# Nanobody substitutions against a Cyclobacterium carbonic anhydrase

The target was a carbonic anhydrase from Cyclobacterium.

Target sequence: MQKNLYLVCPLGFAESYIQRKFGLHHYFLTALGSVFRFQEVRFVEAVVEFLKNGPIAQIILVHNLDCPLKKKIVNHSRELDSYAEKELFELYIDHYYRINPLESEQEKVRELALLHIGSLCQKLARHPLIEGVLREEGIGIGGMLIDPPCQKLEAVPVEAWKPSAISIS

Starting nanobody, numbered sequentially along the chain: QVQLVESGGGLVQAGGSLRLSCAASGFTGSPELGAWYRQAPGKEREWVAAIIIDVGIIKYADSVKGRFTISRDNAKNTVYLQMNSLKPEDTAVYYCYVATKRSYWGQGTQVTVSA

A model of the two together, with the target as the first chain:
Amino acid sequence: MQKNLYLVCPLGFAESYIQRKFGLHHYFLTALGSVFRFQEVRFVEAVVEFLKNGPIAQIILVHNLDCPLKKKIVNHSRELDSYAEKELFELYIDHYYRINPLESEQEKVRELALLHIGSLCQKLARHPLIEGVLREEGIGIGGMLIDPPCQKLEAVPVEAWKPSAISIS
Amino acid sequence: QVQLVESGGGLVQAGGSLRLSCAASGFTGSPELGAWYRQAPGKEREWVAAIIIDVGIIKYADSVKGRFTISRDNAKNTVYLQMNSLKPEDTAVYYCYVATKRSYWGQGTQVTVSA
Repeated sequence: MQKNLYLVCPLGFAESYIQRKFGLHHYFLTALGSVFRFQEVRFVEAVVEFLKNGPIAQIILVHNLDCPLKKKIVNHSRELDSYAEKELFELYIDHYYRINPLESEQEKVRELALLHIGSLCQKLARHPLIEGVLREEGIGIGGMLIDPPCQKLEAVPVEAWKPSAISIS
Repeated sequence: QVQLVESGGGLVQAGGSLRLSCAASGFTGSPELGAWYRQAPGKEREWVAAIIIDVGIIKYADSVKGRFTISRDNAKNTVYLQMNSLKPEDTAVYYCYVATKRSYWGQGTQVTVSA
């Protein structure tokens, strides 16, 4: 039975929703707002060891459309309290012209989530310590938007190897 | 058409101050966001400060909070970055960023803080 590693935010019931949808045999890596610190060597070393001890078929980048942190960012909250919020704000201002003209909070959060998936994909696929393990173990990267209250799930295409189209352009 | 002209960079001793300016012209609409980024040698570009112009919301990176102040002059269409209590780790090329319906970047201005 193939096992995936889902990268999720602990907020918004993503883990339990995915378990109900896809089974209990999958692995989860959690970080607030789905903001992972791939610049930290000890964290990356732990991820590499986990991937080598697989089998892991895919890493799936999961973002909740009901994310309170992304809502805070697109609504121009005056307080940014966490590392995750500050990283999301940087991503938001880099793409302000694409996000801000959108009509609804829901559309803005969705666009920010798509951009975030692309950014995470690049951080994984281009990481000096991770990229080799992905290639050697044949591990794919996928993206997913979820809205558990509305029972919605959308697969998001990510570039498997040359990643500049979604997150940079 | 759209031009961002940066000025105010240079060499300064630790503990000193500099004021960066970014004069913006040629927009078809009003700028909605102004920001400063910086990039030190061998590092990724990072945001430093941002102002969401219409609502007056200002944000700072933790590394500069309390030392740097972003502001703007609507009449001159200019965004400023006042940098106080400068440290050697503030050494970088500083880029102006302005958003309307598109992103615009300045050419960058070097700030060097000597120990």

All structures and the effects of each sequence change were inferred from computed predictions, not measured.

## 1. L33→W/R102→S

Against the target, the L33→W/R102→S form was predicted to perform worse than the starting design, which remained the incumbent. Binder L33, in CDR1, had packed against target I93 and Y96, while CDR3 residue R102 only grazed target Y97. Tryptophan may have fitted that helical surface poorly, but the variant had no reliable pose to confirm this.

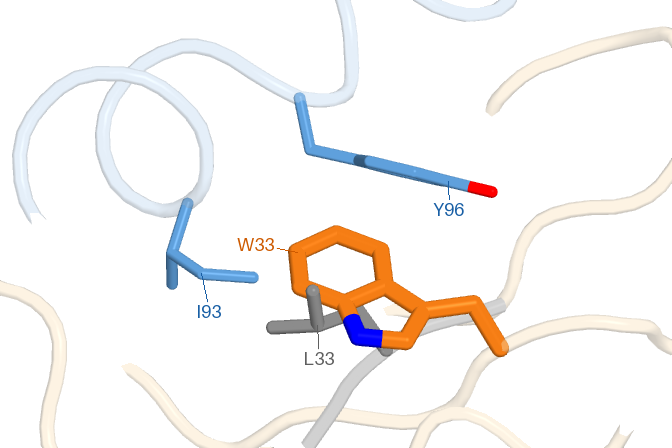
L33→W beside target I93 and Y96, with the old side chain gray, the new one orange and target residues blue. The close-ups each come from a single predicted structure, whose polar contacts are dashed; some don't hold up in repeat predictions, and the text doesn't count them.

## 2. V55→A/Y97→F

With V55→A/Y97→F made, the incumbent remained the better predicted binder. Binder V55 (CDR2) had brushed target H76 and R78, and binder Y97 (CDR3) lay lightly against target I93 and Y96. The variant's placement was uncertain, and such faint contacts did not explain the decline.

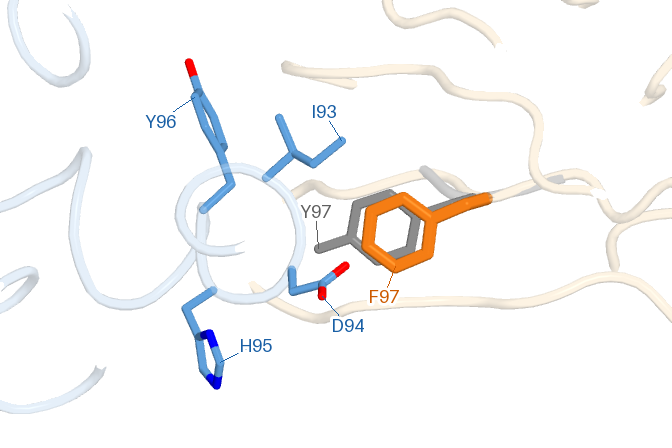
Binder Y97→F near target I93, D94, H95 and Y96.

## 3. L33→Q/I52→E/K59→N

The binder received L33→Q/I52→E/K59→N, and the predicted outcome was a decline. In CDR2, I52 had rested on target H76 and F89, while K59 hydrogen-bonded to the target's R78 backbone and lay across its L80 and F89. No dependable pose emerged. Polar replacements here and at binder L33 probably removed useful nonpolar surface.

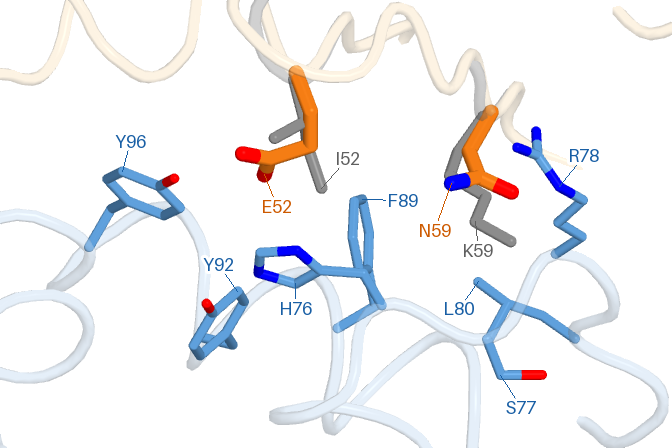
K59→N and I52→E laid onto the earlier design's pose, near target H76, R78, L80 and F89.

## 4. V55→T/I57→F

The V55→T/I57→F form was predicted to perform worse than the incumbent. In CDR2, I57 had packed against target H76 and R78, which binder V55 only skimmed. A rigid ring may have been awkward beside this target loop, although the new contacts could not be established.

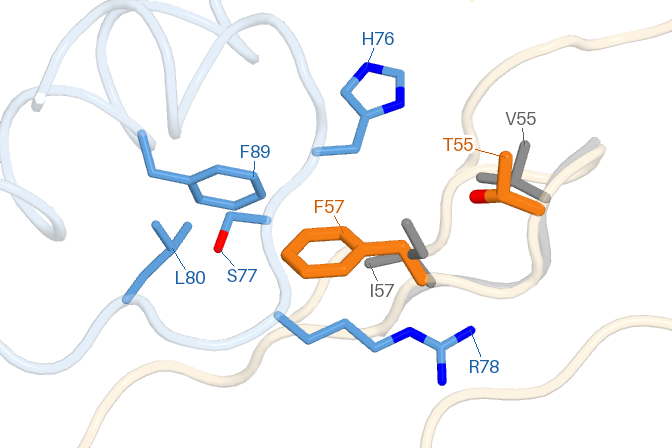
I57→F and V55→T beside target H76, S77 and R78.

## 5. P31→K/A50→V/I52→F

Once P31→K/A50→V/I52→F went in, the incumbent was outperformed in predicted binding, and all three substitutions were carried forward. Binder F52 kept the contacts with target H76 and F89 and also reached target Y92 and Y96. Binder V50 sat on target F89 and I93, as alanine had. In CDR1, the K31 backbone gained a hydrogen bond to target N100, while binder E32 lost its own. Fuller coverage of the target's aromatic patch plausibly helped, though no substitution was tested alone.

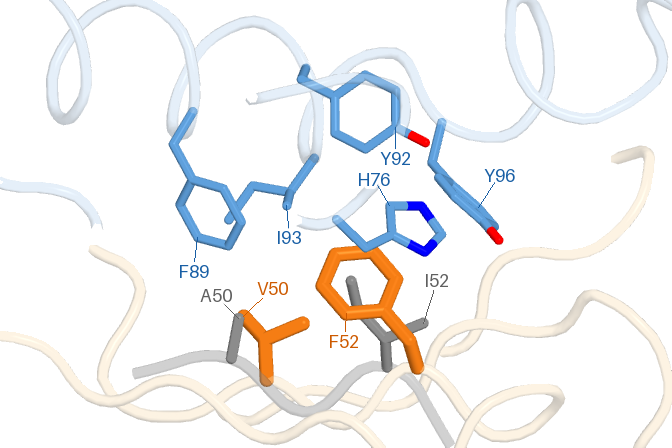
I52→F and A50→V with target H76, F89, Y92, I93 and Y96.

## 6. L33→I/I57→L

The binder was given L33→I/I57→L, and predicted binding declined. Binder L33 had contacted target I93 and Y96, and binder I57 had contacted target H76. The variant could not be placed reliably. Both swaps preserved size and hydrophobicity, suggesting that side-chain branching mattered at one or both sites.

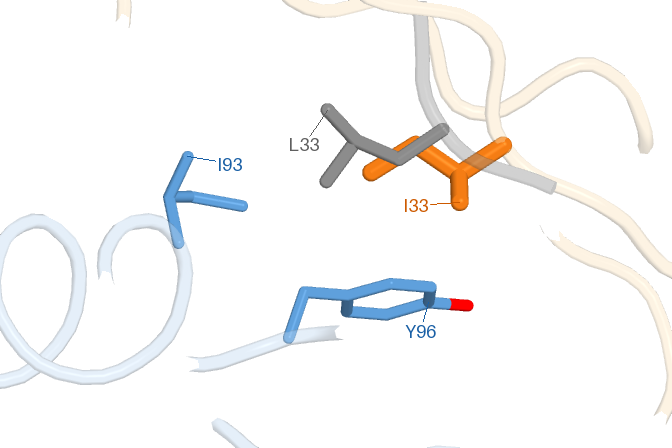
L33→I next to target I93 and Y96.

## 7. K59→G/T100→F

Against the target, the K59→G/T100→F form was predicted to fare far worse than the incumbent. Binder K59 had hydrogen-bonded to the target's S77 and R78 backbone and covered its L80 and F89, whereas CDR3 residue T100 scarcely met target Y97. No clear pose remained. Glycine offered neither lysine's amine nor its carbon chain, making it the likelier cause.

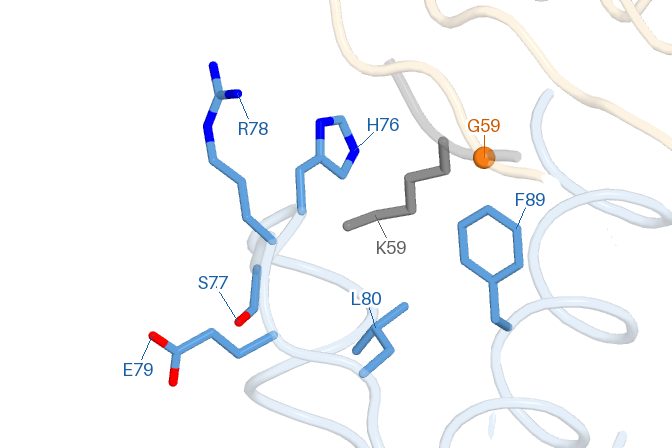
K59→G beside target S77, R78, L80 and F89.

## 8. K31→R/K59→S/A99→I

After K31→R/K59→S/A99→I, the incumbent was still by far the better predicted binder. Binder K31 had bonded to target N100 through its backbone, and CDR3 residue A99 had sat against target Y96. Serine was probably too short to replace binder K59, and isoleucine may have crowded position 99, but the geometry was unresolved.

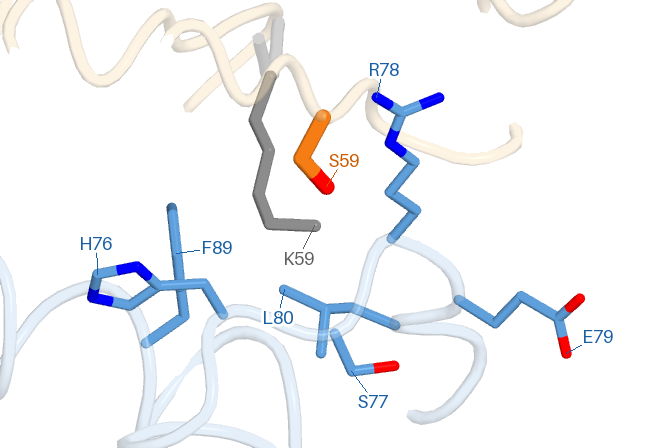
K59→S near target S77, R78, L80 and F89.

## 9. I57→T/K101→G

The binder received I57→T/K101→G, and the predicted outcome was a steep decline. Binder I57 had leaned on target H76, while CDR3 residue K101 hardly reached target Y97. Without a trustworthy pose, reduced nonpolar packing from threonine and a looser loop from glycine both remained possible.

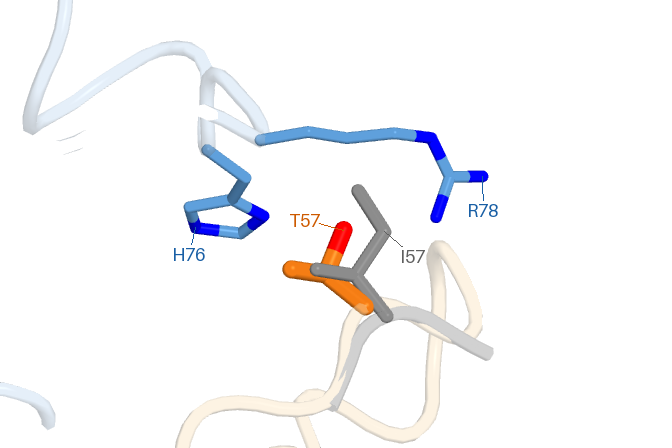
I57→T laid onto the earlier design's pose, beside target H76 and R78.

## 10. K59→N/Y97→Q

The K59→N/Y97→Q form was predicted to perform far worse than the incumbent. Binder Y97 had made only glancing contact with target I93, D94 and Y97. The new arrangement was uncertain, but asparagine, though a hydrogen-bond donor, probably lacked lysine's reach across target L80 and F89 to the loop backbone.

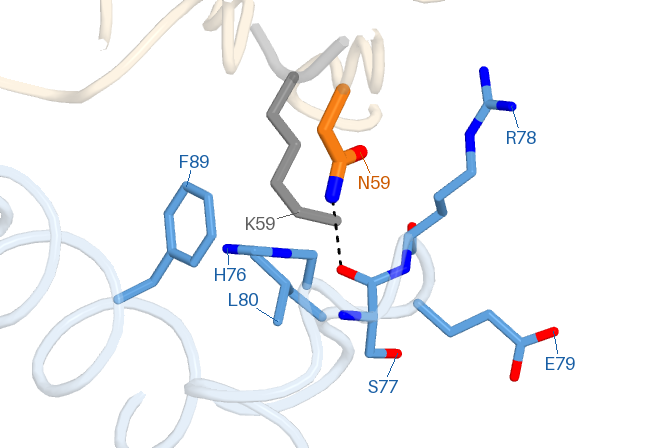
K59→N with target S77, R78, L80 and F89.

## 11. L33→R/A99→W

With L33→R/A99→W made, the incumbent remained much the better predicted binder. Both original residues had packed against target Y96, and binder L33 also met target I93. A charge and a bulky ring may have disrupted this close packing, although no reliable complex was obtained.

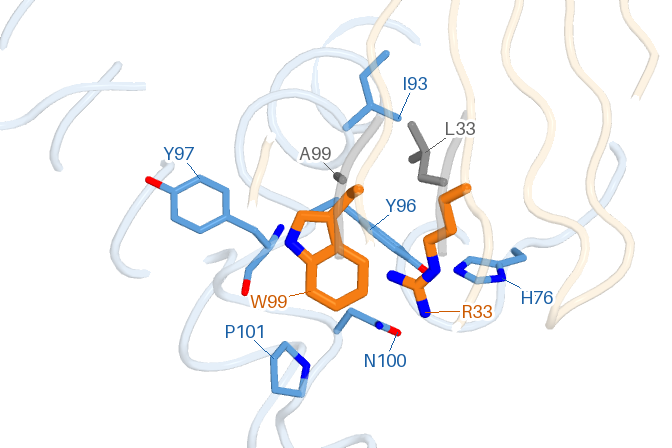
L33→R and A99→W laid onto the earlier design's pose, near target I93, Y96, Y97 and N100.

## 12. K31→R/T100→N

The binder was given K31→R/T100→N, and predicted binding was essentially unchanged, so the incumbent stayed. Binder R31 packed against and hydrogen-bonded to target N100, and its backbone bonded to target Y96, but its positive charge lay near target K108. The new asparagine made only light contacts. This tolerance suggested that variant 8 had suffered mainly from its other substitutions.

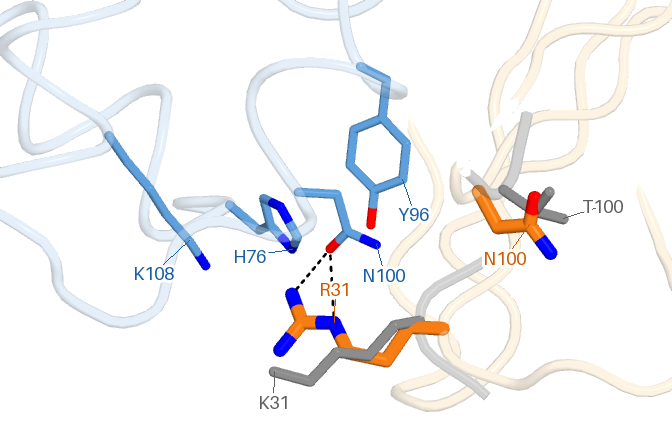
K31→R and T100→N near target Y96, N100 and K108.

## 13. F52→S/K59→W

Against the target, the F52→S/K59→W form was predicted to do worse than the incumbent. Its pose was undetermined. Serine presumably could not cover target H76, F89, Y92 and Y96 as phenylalanine had, and tryptophan was unlikely to reproduce lysine's bonds to the target backbone.

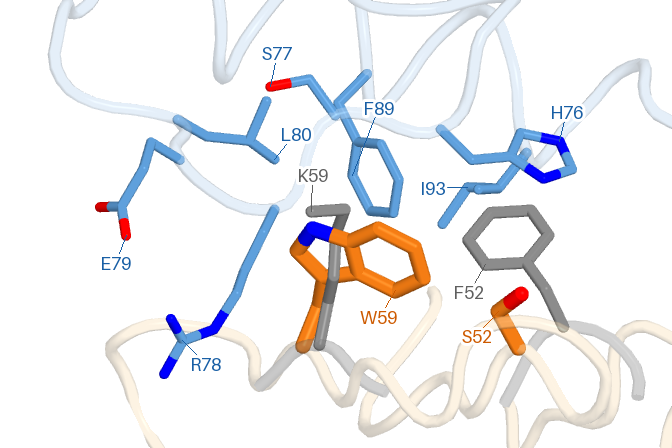
K59→W and F52→S with target H76, S77, R78, L80 and F89.

## 14. F52→I/V55→T/I57→L

Once F52→I/V55→T/I57→L went in, the incumbent was roughly matched in predicted binding and was retained. Binder position 52 lost target F89 and Y92, and binder V50 lost target I93. However, binder T55 hydrogen-bonded to target H76 and R78, while binder L57 added packing against target R78 and F89. Gains along the target loop may have offset losses on the helix.

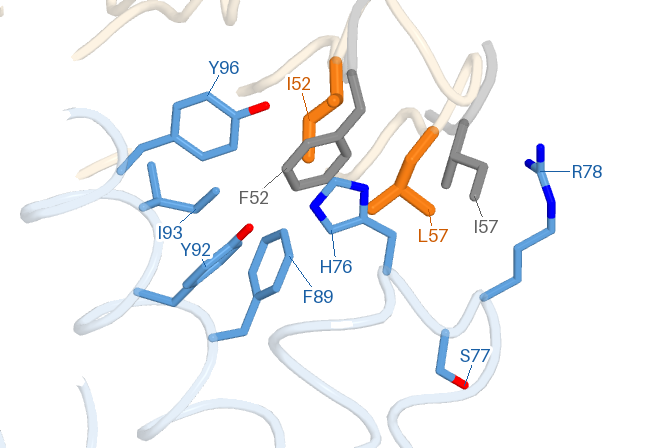
F52→I and I57→L among target H76, R78, F89, Y92 and Y96.

## 15. E32→P/R102→D

The binder received E32→P/R102→D, and the predicted outcome was a large improvement, making this variant the incumbent. Like their predecessors, binder P32 and D102 only grazed target Y96 and Y97, respectively. Nearby, the backbones of binder S30 and K31 gained hydrogen bonds to target N100 and Y96, although K31 approached the like charge of target K108. Proline may have steadied CDR1 in a useful shape, but its effect could not be separated from the charge reversal in CDR3.

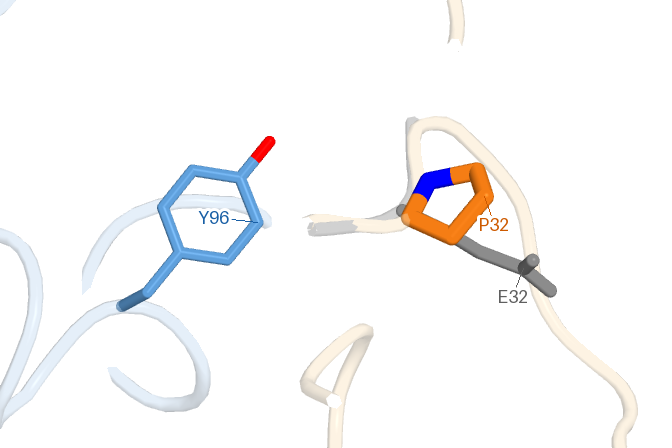
E32→P beside target Y96.

## 16. L33→I/I57→S

The L33→I/I57→S form was predicted to perform worse than the incumbent. Binder I33 still met target I93 and Y96, but binder S57 lost hold of target H76. The binder's W47 also lost target I93, its F52 lost target Y92, and its K59 lost the bond to target R78. These scattered losses suggested that the whole interface had shifted.

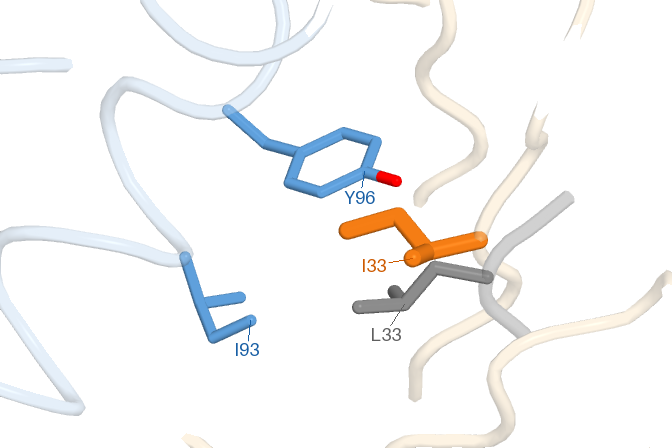
L33→I with target I93 and Y96.

## 17. V55→T/S103→A

With V55→T/S103→A made, the incumbent was outperformed in predicted binding, and both substitutions were kept. In CDR3, A103 rested against target Y97 as serine had. Binder T55 made no persistent contact, and binder Y37 lost packing against target I93. A methyl group may have suited the aromatic ring better than a hydroxyl, but the contacts did not clearly explain the gain.

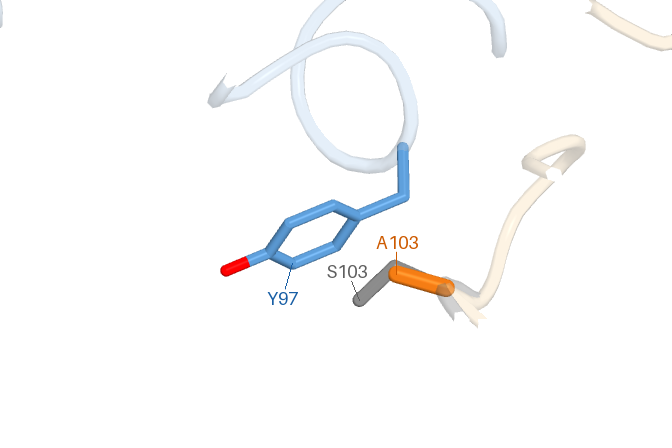
S103→A next to target Y97.

## 18. L33→F/F52→Y/T100→D

The binder was given L33→F/F52→Y/T100→D, and predicted binding declined sharply. Binder F33 retained target I93 and Y96, but binder Y52 lost target F89. Binder positions 30 and 100 both lost backbone hydrogen bonds to target N100, and binder Y97 lost its bond to the target's I93 backbone. Added bulk or charge may have displaced CDR1 and CDR3.

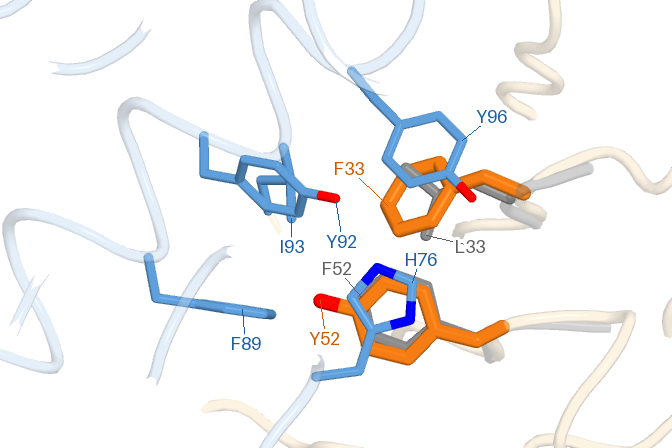
F52→Y and L33→F near target H76, F89, Y92, I93 and Y96.

## The resulting design

Variant 17 was the best overall, with far better predicted binding than the start. It carried P31→K/E32→P/A50→V/I52→F/V55→T/R102→D/S103→A.

Final sequence: QVQLVESGGGLVQAGGSLRLSCAASGFTGSKPLGAWYRQAPGKEREWVAVIFIDTGIIKYADSVKGRFTISRDNAKNTVYLQMNSLKPEDTAVYYCYVATKDAYWGQGTQVTVSA

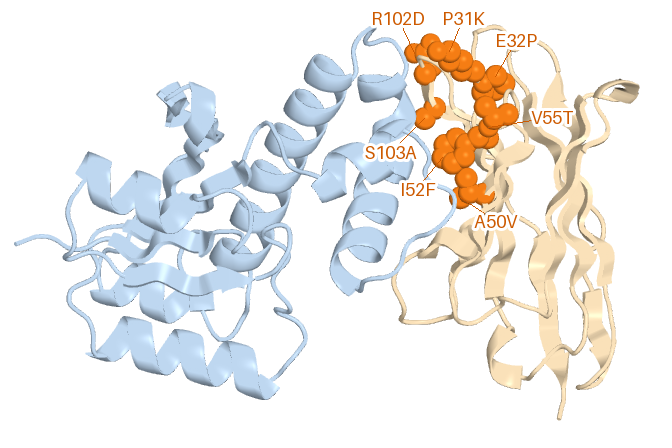
The final complex, with the target pale blue, the binder pale orange and side chains that differ from the start as orange spheres.

## What the target wanted from a binder

The predictions favored close nonpolar packing on target F89, Y92, I93, Y96 and Y97. The binder supplied it with leucine at 33, valine at 50, phenylalanine at 52 and small alanines at 99 and 103. Its framework, never varied, added W47 packing, a Y37 hydrogen bond to target D94 and a D62 salt bridge to target K86.

Along the target loop, they favored an aliphatic binder residue at 57 against target H76, and lysine at 59, which combined packing with bonds to the target's S77 and R78 backbone. Backbone hydrogen bonds from binder positions 30, 31 and 100 to target Y96 and N100 also marked the best design, and the P32/D102 pair helped despite little direct contact.

The predictions argued against replacing binder L33 or K59, enlarging A99, or placing polar side chains at 52 or 57. Because every variant combined substitutions, these preferences remained inferences from patterns across variants.